Q: The target is the DNA mimic protein DMP19 C-terminal domain-containing protein from Pigmentiphaga litoralis.

Target sequence: MTPESLVHTTDLLAQLNRVIQETLQHADNSQRPPPRVFMVYLASFFQYNVDQGGFAQLFYNARGENLAEIDDMLQEAKATTAQQSYHQAVELCLNAQPAYQEFLASDFVSASDLKNALHGVSIEYFRQGSSFLAEAADFIEASREPVDAWVRSQAPV

Starting minibinder: SRKELLESIIKLQVELFKQMIKEADDDQLEELAKAWFDFNGKQLKKNNLDDLTDEELDEIIKAHKEFLKELIKLRKKFKKEKKEKKK

Computed backbone of the complex, before any changes:
Amino acid sequence: MTPESLVHTTDLLAQLNRVIQETLQHADNSQRPPPRVFMVYLASFFQYNVDQGGFAQLFYNARGENLAEIDDMLQEAKATTAQQSYHQAVELCLNAQPAYQEFLASDFVSASDLKNALHGVSIEYFRQGSSFLAEAADFIEASREPVDAWVRSQAPV
Amino acid sequence: SRKELLESIIKLQVELFKQMIKEADDDQLEELAKAWFDFNGKQLKKNNLDDLTDEELDEIIKAHKEFLKELIKLRKKFKKEKKEKKK
């Protein structure tokens, strides 16, 4: 992936997510977006959290929700390397349920064996040169039309 | 804008971090990971960015600029350590 393509994909994902959030905020309903549009939100959520604080931040901010939906997004995006690391992190949390609940209840800053293990997954993910944006670039580009169609369907004529 | 400046600094930090991960040996990775995740964990705890005043955003921008300088310093330290590894 060229630097220009990476900048484009980054900006596009942020733009699509912003449009989704603005549309939800101004829509006169509480309905979740269609699954394909919701995947774009999840892609933005995944990218932001993993880049900022690794899989520990991702799982902390997910609050135990949408774990299967994130996997579905990674599968649809064909983000194979990101998905492999995500699966390792999911297994750490599921194999240590009491520790995971304690981690979610924490202030994130406090040390824990689970957090340290999740940081280990993050280091290996970055060390092997993994990039969700690079893997998901075509999925993100293809997301223009579904998001645009949904936004139009939410606006009165 | 302040948010655009902050986003630009974070992007530089992430790119530098990714380069340092590739360059670091196992001992250096542990030191790098501690610095990175401790800093970002502290930023996560502080505030919701959407609710911040311009002054609060300026303080966050300052912290990120200082951390970028610390990452650059750490990278120089790692390079020096690699030159001295003939023992």

A: Structures and outcomes alike are computed rather than measured, with each effect drawn from a comparison of predicted interfaces.

Q: What do L29Q and F37M do in the binder's second helix?

A: The prediction is that they probably destabilize the complex, so the starting design stays. Binder Leu29 ordinarily rests against target Ile123 and Arg127, and binder Phe37 against target Gly53, His119 and Ile123. The mutant cannot be placed reliably, but a polar amide and a flexible chain may fit these surfaces less well.

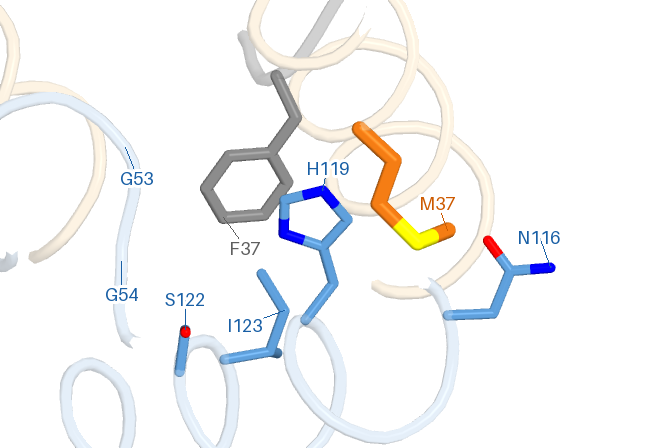
F37M beside target Gly53, His119 and Ile123, with the old side chain gray, the new one orange and target residues blue. Each close-up shows one of several predicted models, with close polar atoms joined by dashes; the discussion ignores those that don't recur across predictions.

Q: What about F78I, in the third helix?

A: It is predicted to stabilize the complex and is carried forward. Neither side chain makes lasting contact with the target, so contacts do not explain the gain.

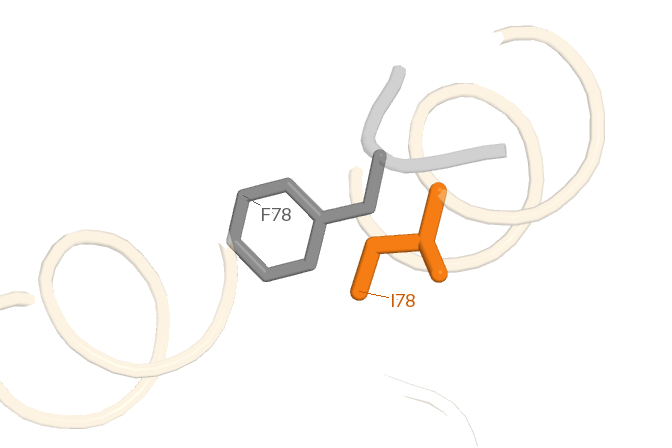
F78I, with no target residue near enough to draw.

Q: How does K18L fare with L29F?

A: A large destabilization is predicted, and both are dropped. Leucine cannot keep the salt bridge from binder Lys18, in the first helix, to target Asp51, and phenylalanine may crowd target Ile123 and Arg127. Without a dependable pose, both explanations are tentative.

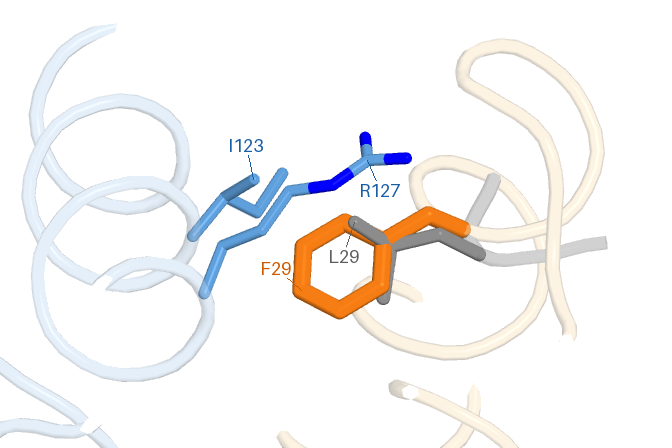
L29F beside target Ile123 and Arg127.

Q: And I21W with W36T?

A: This mutant is predicted to destabilize the complex and is set aside. Binder Ile21 lies against target Phe126 and Arg127, while binder Trp36 hydrogen-bonds to the backbone of target Gln52. The new arrangement is uncertain; tryptophan may be too bulky at 21, or threonine too short at 36.

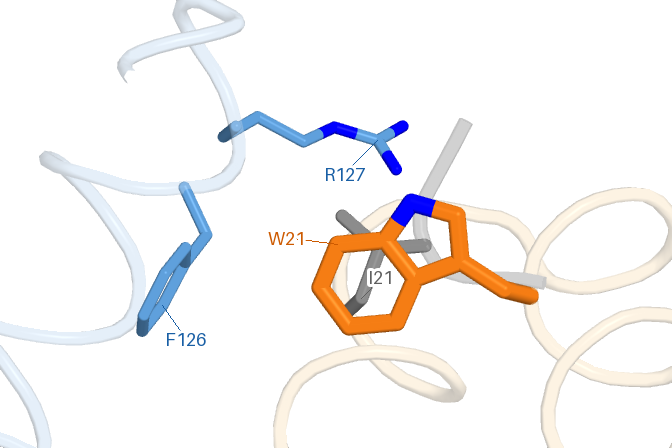
I21W beside target Phe126 and Arg127.

Q: What happens with K22V and L29A?

A: They are predicted to stabilize the complex greatly, giving the best design so far. Binder Lys22 has no persistent partner, whereas Val22 settles against target Arg127. Binder Ala29 keeps leucine's contact with Arg127 but gives up target Ile123. Elsewhere, binder Trp36 gains a hydrogen bond to the backbone of target Asp51, while binder Leu44 leaves target Tyr60 and Phe108. Removing a nearby positive charge and trimming bulk may both help accommodate the arginine.

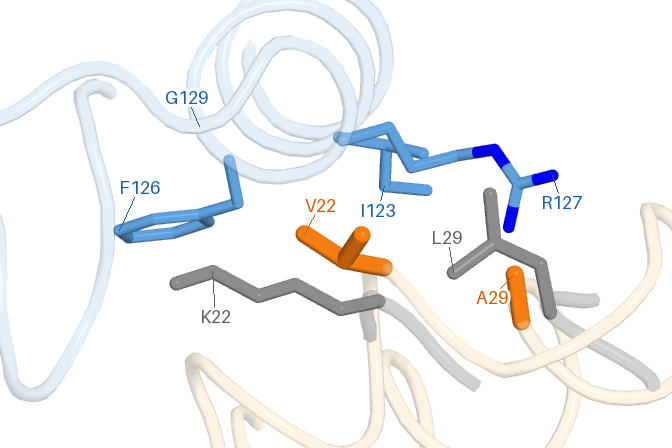
L29A and K22V near target Ile123, Phe126 and Arg127.

Q: Where do A29E and F37L lead?

A: To a strong predicted destabilization, so neither stays. Binder Ala29 touches target Arg127, and binder Phe37 now spans target Gly53, His119, Ser122 and Phe126. Glutamate could in principle pair with arginine, but no trustworthy pose emerges. It may be too large here, or leucine may not replace the flat ring.

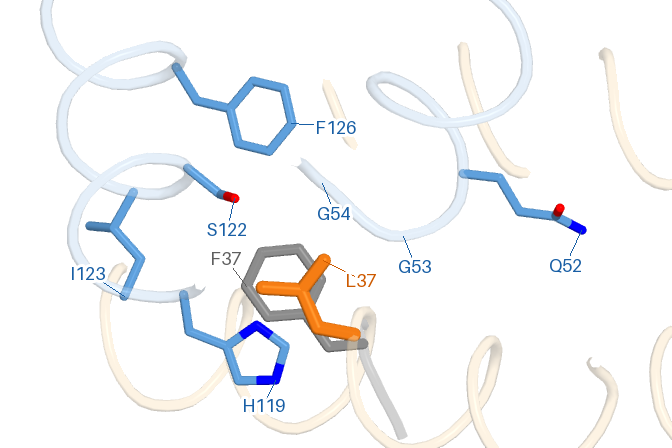
F37L among target Gly53, His119, Ser122 and Phe126.

Q: What about V22K with A29I?

A: The pair is predicted to destabilize the complex severely and is discarded. Binder Lys22 loses valine's contact with target Arg127. Binder Ile29 reaches both Ile123 and Arg127 on the target, yet the backbone hydrogen bond between binder Ile21 and Arg127 disappears, as does the bond from binder Trp36 to target Asp51. Added bulk may disturb the fit, although the returning positive charge could also be responsible.

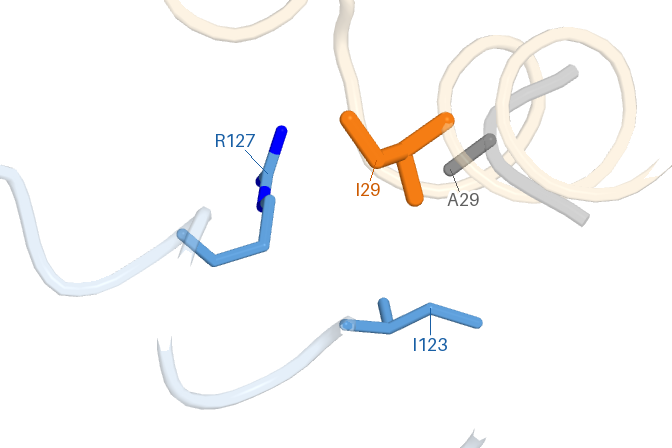
A29I beside target Ile123 and Arg127.

Q: What does K18N do alone?

A: It destabilizes the predicted complex and is not kept. Binder Lys18 forms a salt bridge with target Asp51, whereas the shorter, neutral asparagine finds no regular partner. This isolated substitution suggests that the charge pair matters.

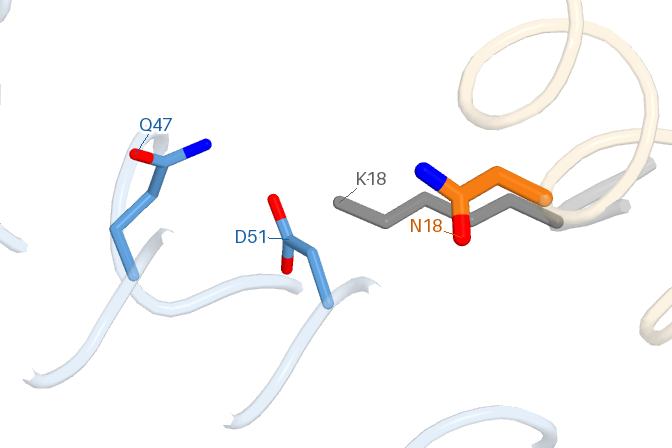
K18N near target Gln47 and Asp51.

Q: How about E15Y with K45I?

A: The complex is predicted to be much less stable, so both are left behind. Binder Glu15, in the first helix, only grazes target Val7, and binder Lys45, in the second, only brushes target Asp107. The mutant has no reliable placement, and such faint contacts do not explain the loss.

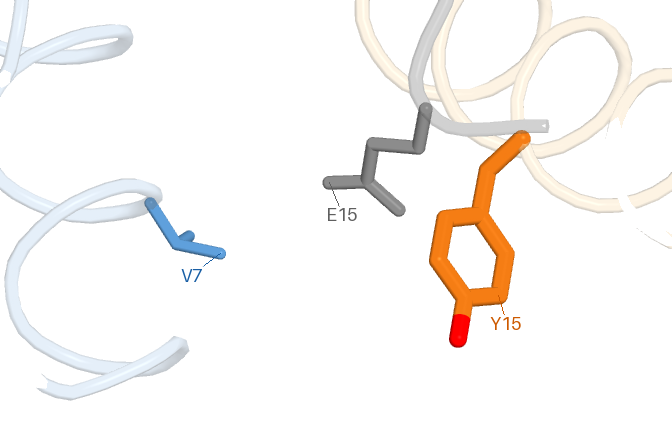
E15Y near target Val7, with the mutant laid onto the earlier design's pose.

Q: And A24Q with F37S?

A: These are predicted to destabilize the complex sharply and go no further. Binder Ala24, in the loop after the first helix, makes a backbone hydrogen bond with target Arg127. Glutamine might disturb that loop, while serine at 37 would leave much of the surface around target Gly53 and His119 uncovered. The mutant's position is too uncertain to confirm either idea.

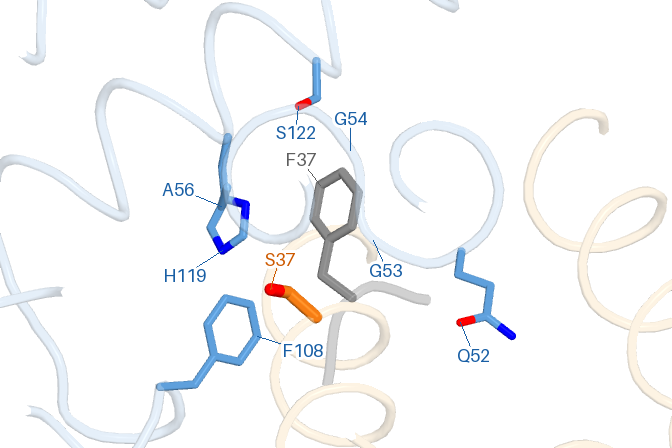
F37S near target Gly53, His119 and Ser122.

Q: What comes of F17Y and W36N?

A: Destabilization is predicted, leaving the best design so far unchanged. Binder Tyr17 rests on target Phe126 as phenylalanine does. Binder Asn36, however, scarcely reaches target Gln52, losing tryptophan's packing there and its hydrogen bonds to the backbone of target Asp51 and Gln52. A new salt bridge from binder Asp38 to target Lys115 does not compensate. Losing the indole seems the likelier cause, though it is not isolated.

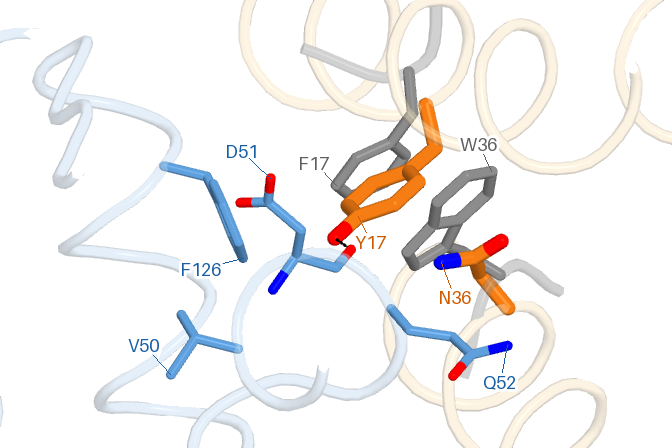
W36N and F17Y near target Asp51, Gln52 and Phe126.

Q: What is the effect of I10E with G41A?

A: They are predicted to stabilize the complex, and both are carried forward. In the first helix, binder Glu10 gives up isoleucine's contact with target Gln52. In the second, binder Gly41 only skims target Gln57 and Phe108, whereas Ala41 nestles against Phe108, which binder Leu44 also regains. Alanine's methyl group may fill a gap and steady the helix, but either substitution could contribute.

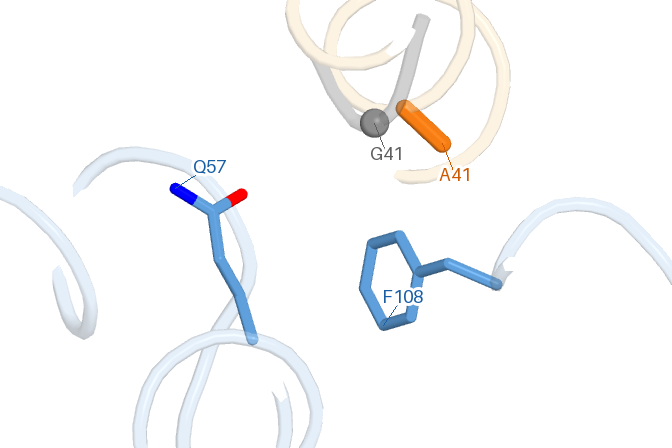
G41A beside target Gln57 and Phe108.

Q: What does N47Q do?

A: Predicted stability is essentially unchanged, so it is not adopted. Binder Asn47, in the second helix, has no consistent contact, and the longer glutamine just brushes target Asn61, apparently too lightly to matter.

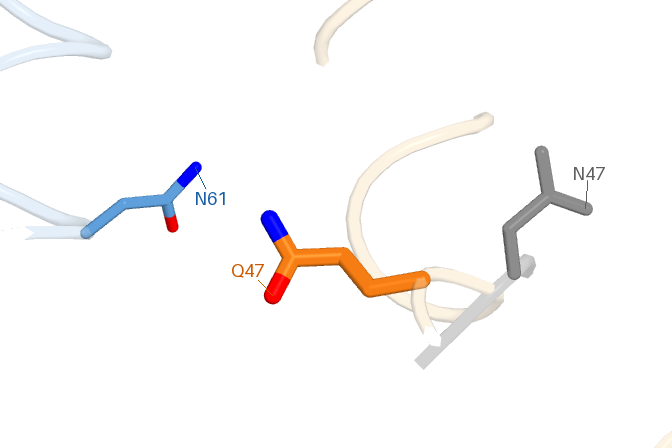
N47Q near target Asn61.

Q: And I21M with A24D?

A: The predictions have them destabilizing the complex heavily, and neither is retained. Binder Ile21 sits against target Phe126, and both it and binder Ala24 make backbone hydrogen bonds with target Arg127. No credible pose remains. Although aspartate complements arginine's charge, either substitution might distort the local shape those bonds require.

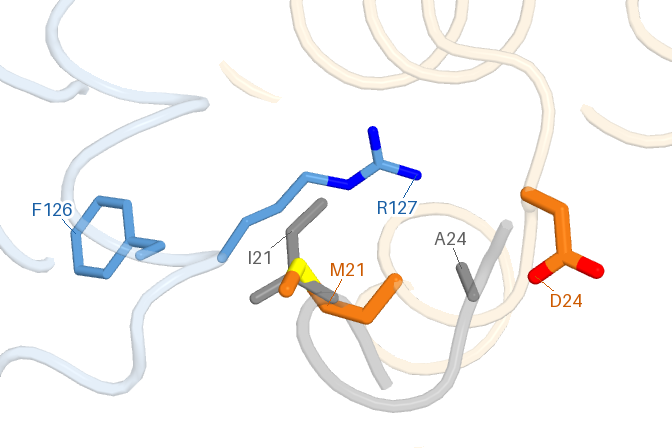
I21M and A24D beside target Phe126 and Arg127.

Q: How do D26I and L44R fare in the second helix?

A: They are predicted to leave stability about level and are not taken up. Binder Ile26 replaces aspartate's salt bridge to target Arg127 with nonpolar contact. Binder Arg44 keeps leucine's contact with target Gln57 and loses target Phe108, but hydrogen-bonds to target Tyr48 and Asn49. Gains and losses may cancel.

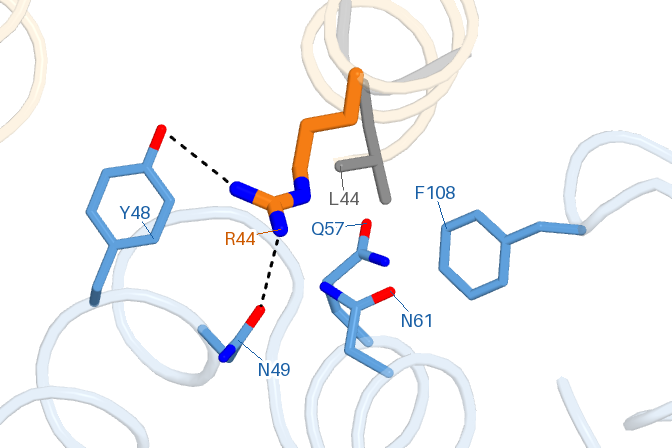
L44R among target Tyr48, Asn49, Gln57 and Phe108.

Q: Which design is best overall?

A: The one carrying I10E, K22V, L29A, G41A and F78I, which is predicted to form a far more stable complex than the starting design.

Its sequence: SRKELLESIEKLQVELFKQMIVEADDDQAEELAKAWFDFNAKQLKKNNLDDLTDEELDEIIKAHKEFLKELIKLRKKIKKEKKEKKK

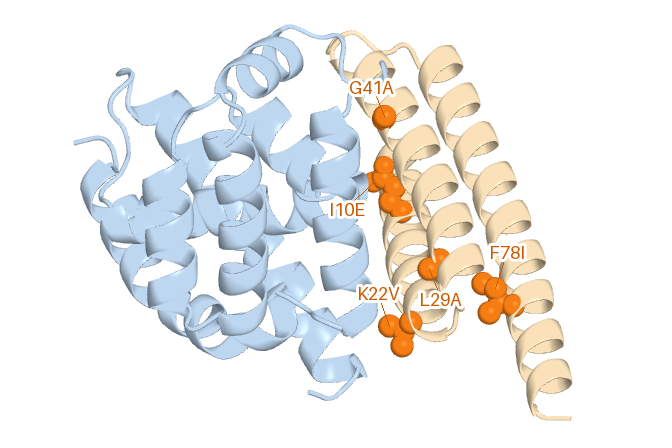
The whole final complex, with the target pale blue, the binder pale orange and side chains that differ from the start as orange spheres.

Q: What does this target want from a binder?

A: The predictions favor a close fit around target Arg127, with binder Val22 and a small Ala29 against it, backbone hydrogen bonds from binder Ile21 and Ala24, and a salt bridge from binder Asp26, though that bridge appears replaceable. Target Phe126 takes hydrophobic contact from binder Phe17, Ile21 and Phe37, the last also covering target Gly53 and His119. Target Asp51 favors a long positive side chain at binder position 18, and the backbone there and at Gln52 suits the indole of binder Trp36. Binder Ala41 and Leu44 supply nonpolar contact with target Phe108.

The predictions argue against removing binder Lys18. They also disfavor enlarging binder Ala29 or replacing binder Ile21, Ala24, Trp36 or Phe37, though those warnings all rest on paired substitutions.